# Designing a minibinder for an Auritidibacter thioesterase family protein

Target sequence: MPAESRAPSNAFHTRLQLRWADQDLNHHVNNATLLTLIEEARVLANQSWTGDSTDGNVAGTYRLVRATTIDYVAPVHYLPEDPDYRHAVDARVWVTKVGNTSFTLGHELSQPHPCVYAEAVLVVLSAETNRPTPIPEPLRDLLLAQTS

Starting binder, 94 residues: SELEELMEEFKEELKKMSEEDLDELLEYLKEKSDMDENDIESMMMLVRDYKKEIDKIESPEEFLEFFGGDENYPDLMEFLRGFKEFVEERKRNQ

Predicted structure:
Amino acid sequence: MPAESRAPSNAFHTRLQLRWADQDLNHHVNNATLLTLIEEARVLANQSWTGDSTDGNVAGTYRLVRATTIDYVAPVHYLPEDPDYRHAVDARVWVTKVGNTSFTLGHELSQPHPCVYAEAVLVVLSAETNRPTPIPEPLRDLLLAQTS
Amino acid sequence: SELEELMEEFKEELKKMSEEDLDELLEYLKEKSDMDENDIESMMMLVRDYKKEIDKIESPEEFLEFFGGDENYPDLMEFLRGFKEFVEERKRNQ
Repeated sequence: MPAESRAPSNAFHTRLQLRWADQDLNHHVNNATLLTLIEEARVLANQSWTGDSTDGNVAGTYRLVRATTIDYVAPVHYLPEDPDYRHAVDARVWVTKVGNTSFTLGHELSQPHPCVYAEAVLVVLSAETNRPTPIPEPLRDLLLAQTS
Repeated sequence: SELEELMEEFKEELKKMSEEDLDELLEYLKEKSDMDENDIESMMMLVRDYKKEIDKIESPEEFLEFFGGDENYPDLMEFLRGFKEFVEERKRNQ
């Protein structure tokens, strides 16, 4: 049975290009590359949510990933059977939780069935003190709008 | 005020605590507190920084500002109450 999608209907969606060198000797995209694809999807989602900001910095704050969990449920292929996914993987990103100084993002890669699920916890820090700080209201509002 | 009372006990007890004690506090709060565990982690980062500067932060206003100001007040108060319970439980088990 194919894995079921965990992404909400309002998730950010993009299609990422795969390269021949991304695959291992088993003809699967290797796990380190999958993590970089997850990161790329997160960056693109952030740009989409913040109106094309390139630095992502809001009200004198920045974000760091504190933790990532990754669940590999099916291989990602450079040349999957579905011709729509030749050299490509779909990525979806959404907000699963908004805390006081942190928020959590869900990620899913698919071709077209889910292959990888990932969850990342991001901590908001003051650029002035480099300490955790409450999520600024503009960022909090954007994140809450992306919550399913 | 309740903040002043909790703050003074926190400062006194924190000075006595090792990194191992702080790790135990973290695990205690993750199990017992209603706070989101990622916010508990953030609070512990602040606590470790505060410990380094504890003698420089004297007033309740300065203390509150260090811990994120008014926006973080509910989490700070829940943390301080949990800290007090942690210390009380350790004293009972000794």

The site on the thioesterase combines strand residues, including R66, K97, S102, V121 and V123, with loop residues G99, N100, T101, R131, P132 and P134. The binder meets it mainly through helix 3, helped by the preceding loop and helices 4 and 5.

All structures and outcomes here are computed, and none has been tested experimentally. Each variant is built from and compared with the reference, the best design so far. Target residues are marked as such; all others belong to the binder.

## Around the target's arginines

What does F66E do in helix 4? The variant ranks worse. F66 lies against target R131, whereas with glutamate no reliable bound arrangement emerges. An opposite charge apparently cannot replace the ring's packing against the arginine.

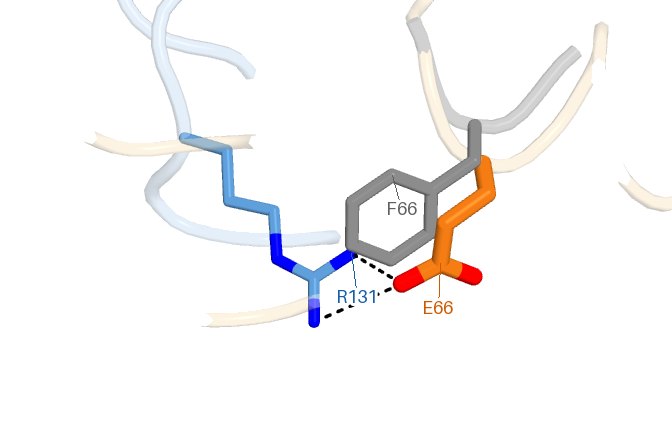
F66E beside target R131, with the old side chain in gray, the new one in orange and target residues in blue. In every panel, a dashed line is a polar contact in that particular model; some don't hold up in repeat predictions, and the text doesn't count them.

How do E41F in helix 3 and D75N in helix 5 fare together? The predicted effect is negative. F41 rests on target R66 as glutamate did, but N75 only touches target N100, where aspartate made a hydrogen bond. D39 also loses contact with target G99. Either substitution could be responsible.

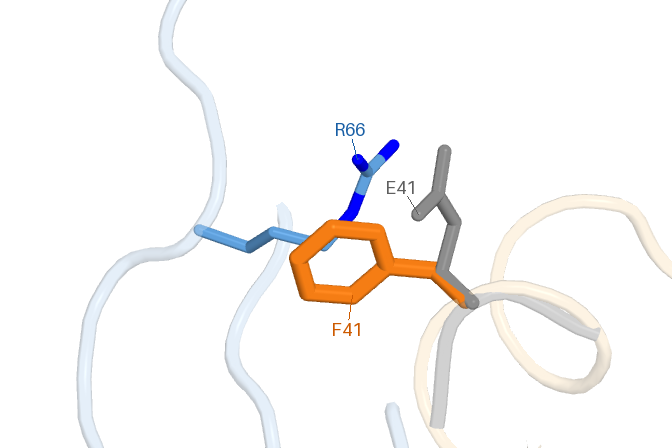
E41F beside target R66.

What follows from N38L in helix 3? This variant ranks far worse. N38 hydrogen-bonds to target R66 and sits against target V121, while leucine leaves the binder without a dependable placement. The spot may be too tight for a branched side chain that offers no hydrogen bond in return.

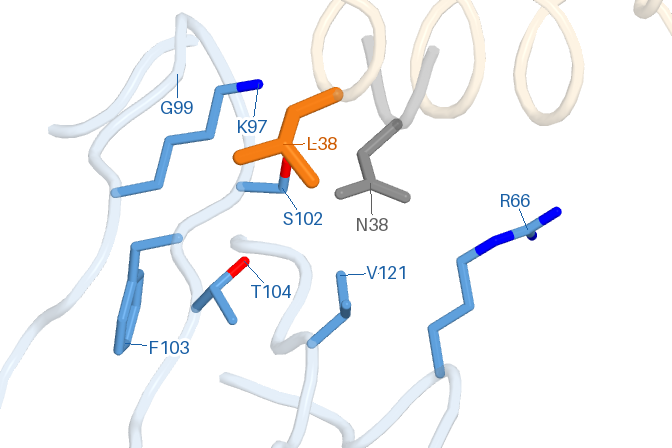
N38L among target residues including R66, S102 and V121.

Does L46I, further along helix 3, matter? The variant is predicted to bind more tightly and becomes the reference. Both isomers lie against target R131 and P132, so the contacts do not explain the gain, although isoleucine's shape may fit better.

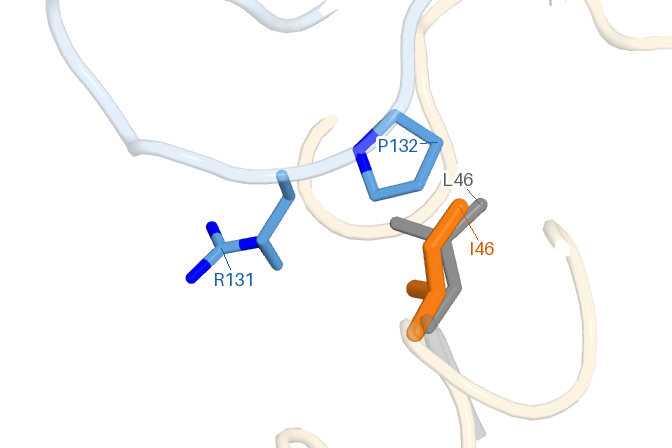
L46I beside target R131 and P132.

## Helix 5 and a loop away from the site

What happens with E71A in helix 5? The ranking is about the same, and the reference stays. Alanine touches target P134 just as glutamate does, suggesting that the acidic tip contributes little.

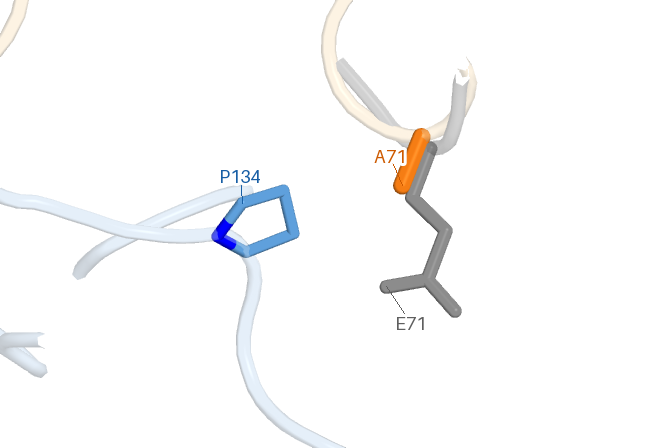
E71A beside target P134.

How does D75G compare? It ranks worse. D75 leans on target N100 and hydrogen-bonds to it, while glycine makes no lasting contact. Losing that polar link is a plausible cause, and glycine may also loosen the helix.

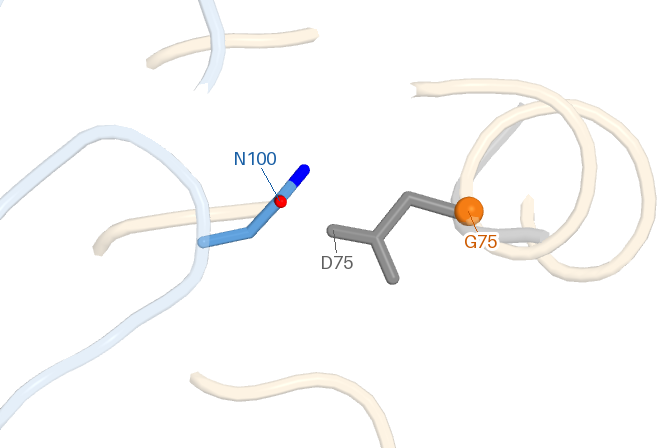
D75G beside target N100.

What about M17L, in a binder loop? It makes no appreciable difference and is set aside. Neither methionine nor leucine has a steady contact with the target.

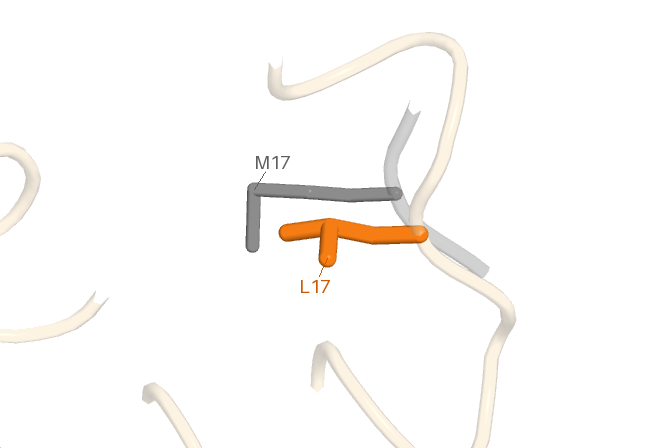
M17L, with no target residue near enough to be drawn.

What does E71G bring? The predicted effect is positive, and the substitution is kept. Glutamate's contact with target P134 gives way to a hydrogen bond from the G71 backbone to target N100. D39 gains a hydrogen bond to target S102, while D75 eases away from target N100. Since alanine gave no such gain, glycine's backbone freedom or complete lack of a side chain probably matters.

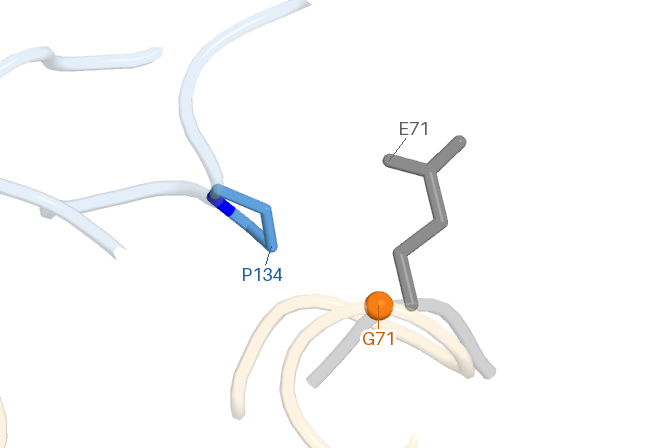
E71G beside target P134.

## Helix 3 and the target's strands

How does the pair N38Y and I46L perform? It ranks far worse. Y38 spreads over target R66, A67 and V121 but lacks asparagine's hydrogen bond to the arginine. L46 touches target R131 as well as P132, while E41 loses its packing on target R66 and D49 its packing on target R131. The ring may crowd the interface, but the variant also undoes an earlier gain, so the causes cannot be separated.

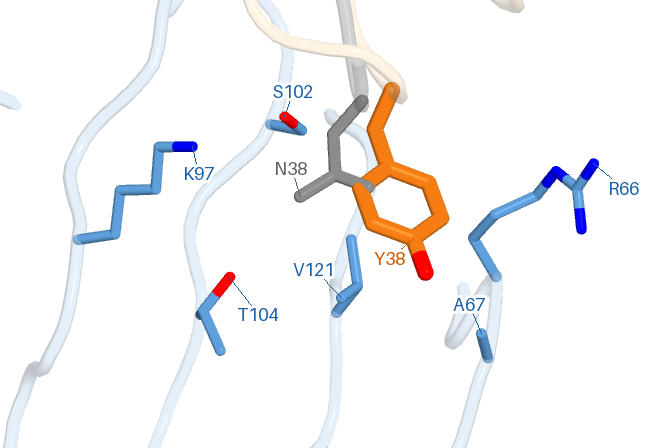
N38Y among target residues including R66, A67 and V121.

And N38G? This variant ranks better and is the new reference. Glycine gives up the hydrogen bond to target R66 and only grazes target S102, V121 and V123. However, D39 forms additional hydrogen bonds with target S102, and S42 reaches target V123, although D49 slips off target R131. Removing the side chain seems to let helix 3 settle closer to the strands.

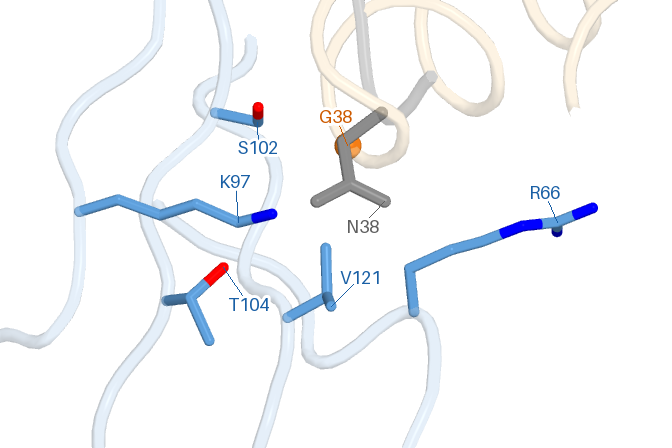
N38G among target residues including R66, S102 and V121.

What is the effect of D49A in helix 3? The variant is predicted to bind much more weakly. D49 only brushes target N130 and R131, and alanine has no steady contact, so direct contacts hardly explain a loss this large. A negative charge near the arginine may help even without a persistent salt bridge.

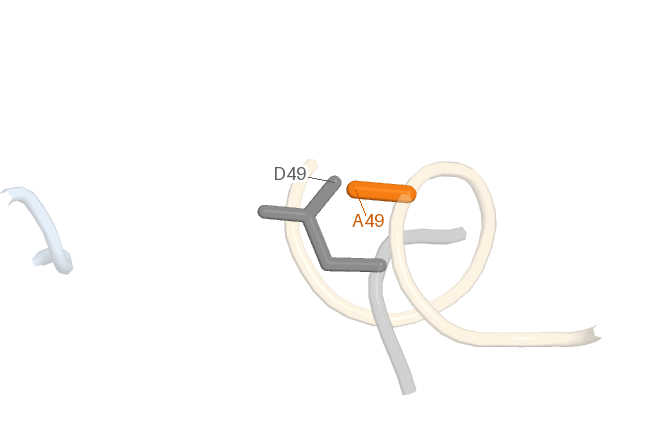
D49A, with the old binder overlaid on the new pose and no target residue near enough to be drawn.

How do M17L and E41L work in combination? The variant ranks better, and both are carried forward. L17 remains clear of the target. L41 gives up glutamate's salt bridge with target R66 but still lies against it, presumably along the arginine's hydrocarbon portion. Because M17L alone changed little in an earlier reference, E41L is the likelier source of the gain.

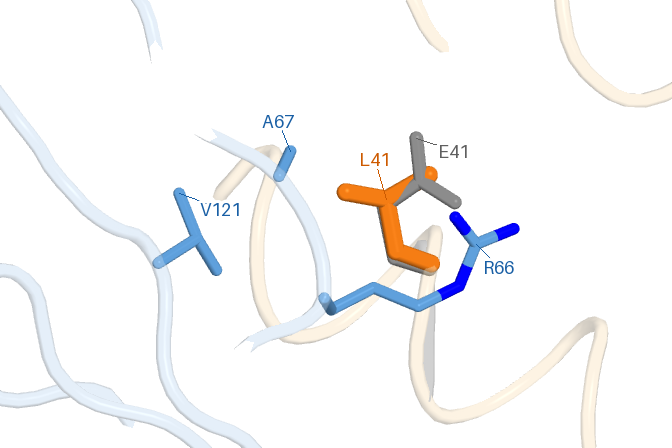
E41L beside target R66, A67 and V121.

What does M45F do in the middle of helix 3? Its predicted effect is negative. Methionine spans target R66, V123 and P132, whereas phenylalanine touches target L125 and P132. D49 gains a salt bridge with target R131, but D36 loses its own with target K97, and the F66 backbone loses a hydrogen bond to target R131. The rigid ring appears to shift the binder where the flexible chain adapts.

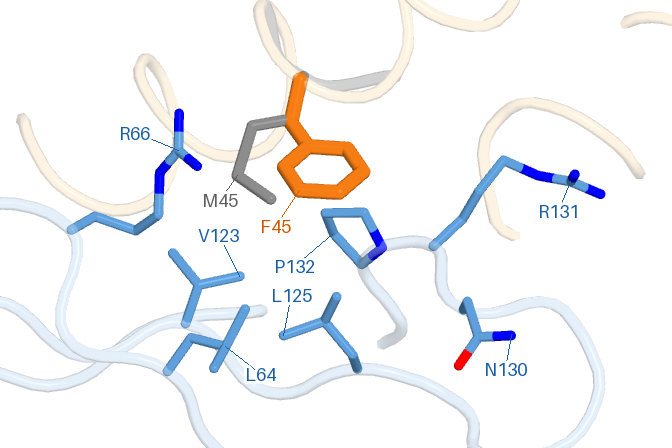
M45F among target residues including R66, V123, L125 and P132.

What if G38N and L41E restore the starting residues? The result ranks far worse. N38 again hydrogen-bonds to target R66, E41 again forms a salt bridge with it, and D49 pairs with target R131. Yet D39 loses contact with target G99 and some of its hydrogen bonds to target S102. A close fit around D39 seems worth more than these polar pairings, though the substitutions' separate shares are unknown.

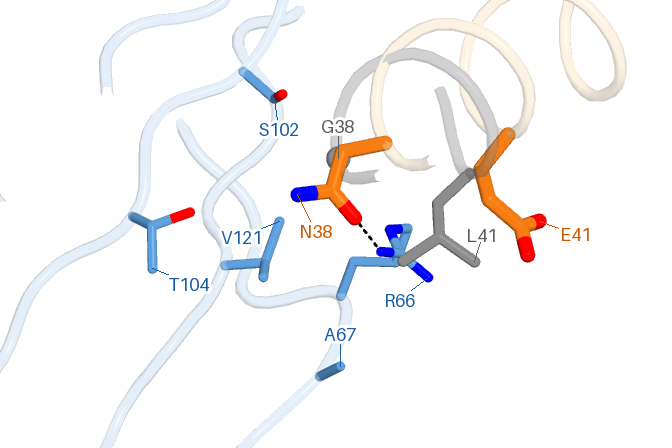
G38N and L41E near target R66, A67, S102, T104 and V121.

Does D49E change anything? It ranks about level with the reference and is not adopted. Aspartate skims target R131, and glutamate has no lasting contact. Taken with the alanine variant, this suggests that charge matters more here than exact reach.

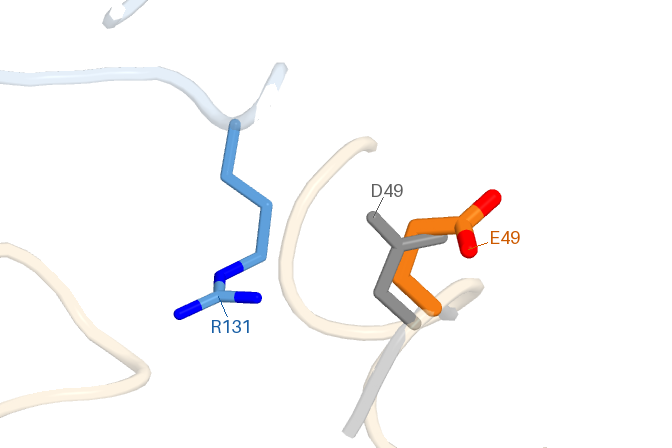
D49E beside target R131.

How does G38Y fare on its own? The model predicts much weaker binding. Where glycine scarcely meets the target, tyrosine presses on target R66, A67 and V121. S42 gains packing on target T101 and D49 a salt bridge with target R131, but D39 loses its hydrogen bonds to target S102. The ring probably props the helix away from the strands.

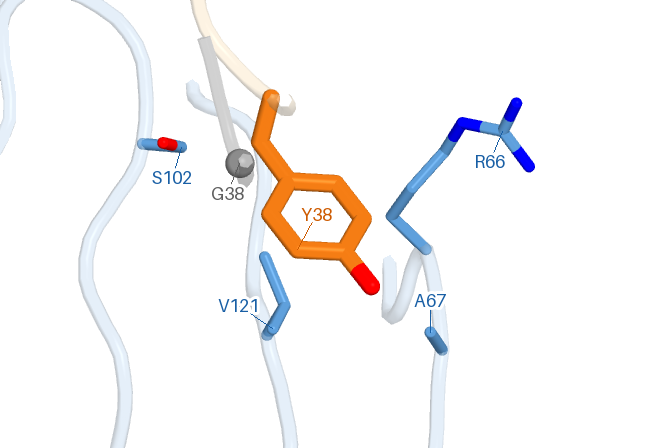
G38Y beside target R66, A67, S102 and V121.

## The binder's loops and their neighbours

What comes of pairing D36N, in the loop before helix 3, with D75W? The variant ranks worse. D36 forms a salt bridge with target K97, whereas neutral asparagine only grazes target V98, G99 and S102. W75 rests on target N100, which aspartate hardly reaches in this reference. The lost charge pair is a plausible cause, but the tryptophan may contribute.

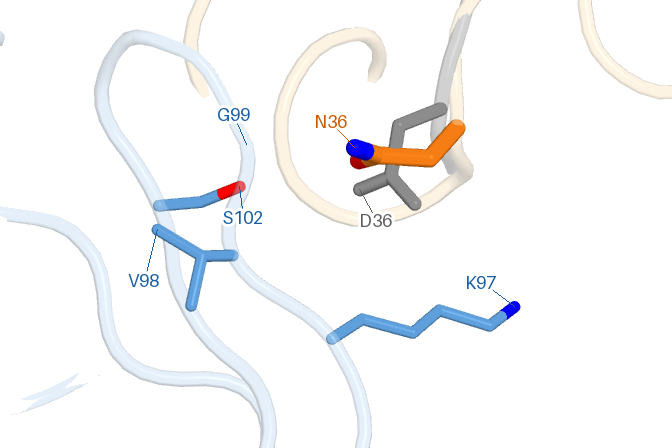
D36N among target K97, V98, G99 and S102.

What about D36E with G68F, in the loop before helix 5? The predicted effect is strongly negative. E36 keeps the charge but loses the salt bridge, only brushing target K97 and G99. G68 lightly touches target P134, while F68 finds no steady partner. D75 regains a hydrogen bond to target N100, but G71 and N72 lose theirs, and S42 leaves target V123. The longer acid, a distorted loop or both could be responsible.

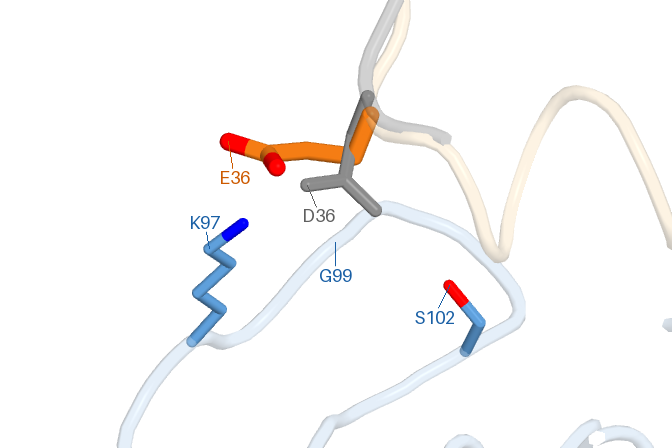
D36E beside target K97, G99 and S102.

## What this target wants from a binder

The best design carries M17L, N38G, E41L, L46I and E71G. It ranks far better than the start, and its interface is predicted with confidence.

Final sequence: SELEELMEEFKEELKKLSEEDLDELLEYLKEKSDMDEGDILSMMMIVRDYKKEIDKIESPEEFLEFFGGDGNYPDLMEFLRGFKEFVEERKRNQ

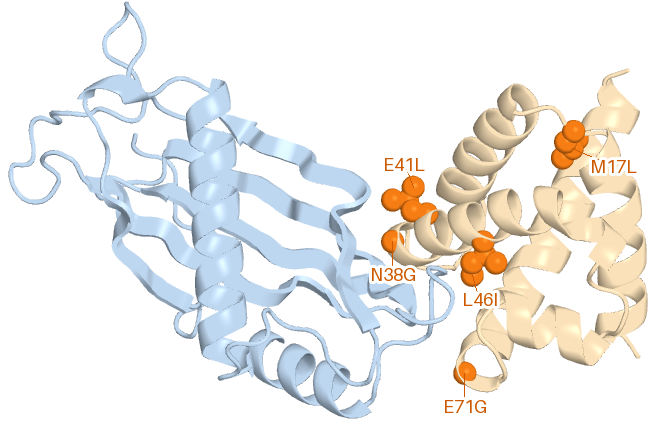
The final complex, with the target in pale blue, the binder in pale orange and side chains that differ from the start as orange spheres.

The predictions favor a close approach to the target's 99–102 segment. D39 hydrogen-bonds to target N100, T101 and S102, supported by S42 at target T101 and by N72 and the G71 backbone at target N100. D39, S42 and N72 were never varied, so their importance is inferred from contacts. Glycine is preferred at 38 and 71, apparently because it allows this approach.

Around that polar core, the predictions favor nonpolar side chains of suitable shape: leucine at 41 against target R66, flexible methionine at 45 across target R66, V123 and P132, isoleucine at 46 on target P132, and phenylalanine at 66 on target R131. They also support an acid at 49 near target R131 and, less conclusively, aspartate at 36 for target K97 and at 75 near target N100.

The substitutions to avoid, by these predictions, are leucine or tyrosine at 38, phenylalanine at 45, alanine at 49, glutamate at 66 and glycine at 75. An added contact or salt bridge is a poor trade if it loosens the hold of D39 on the target.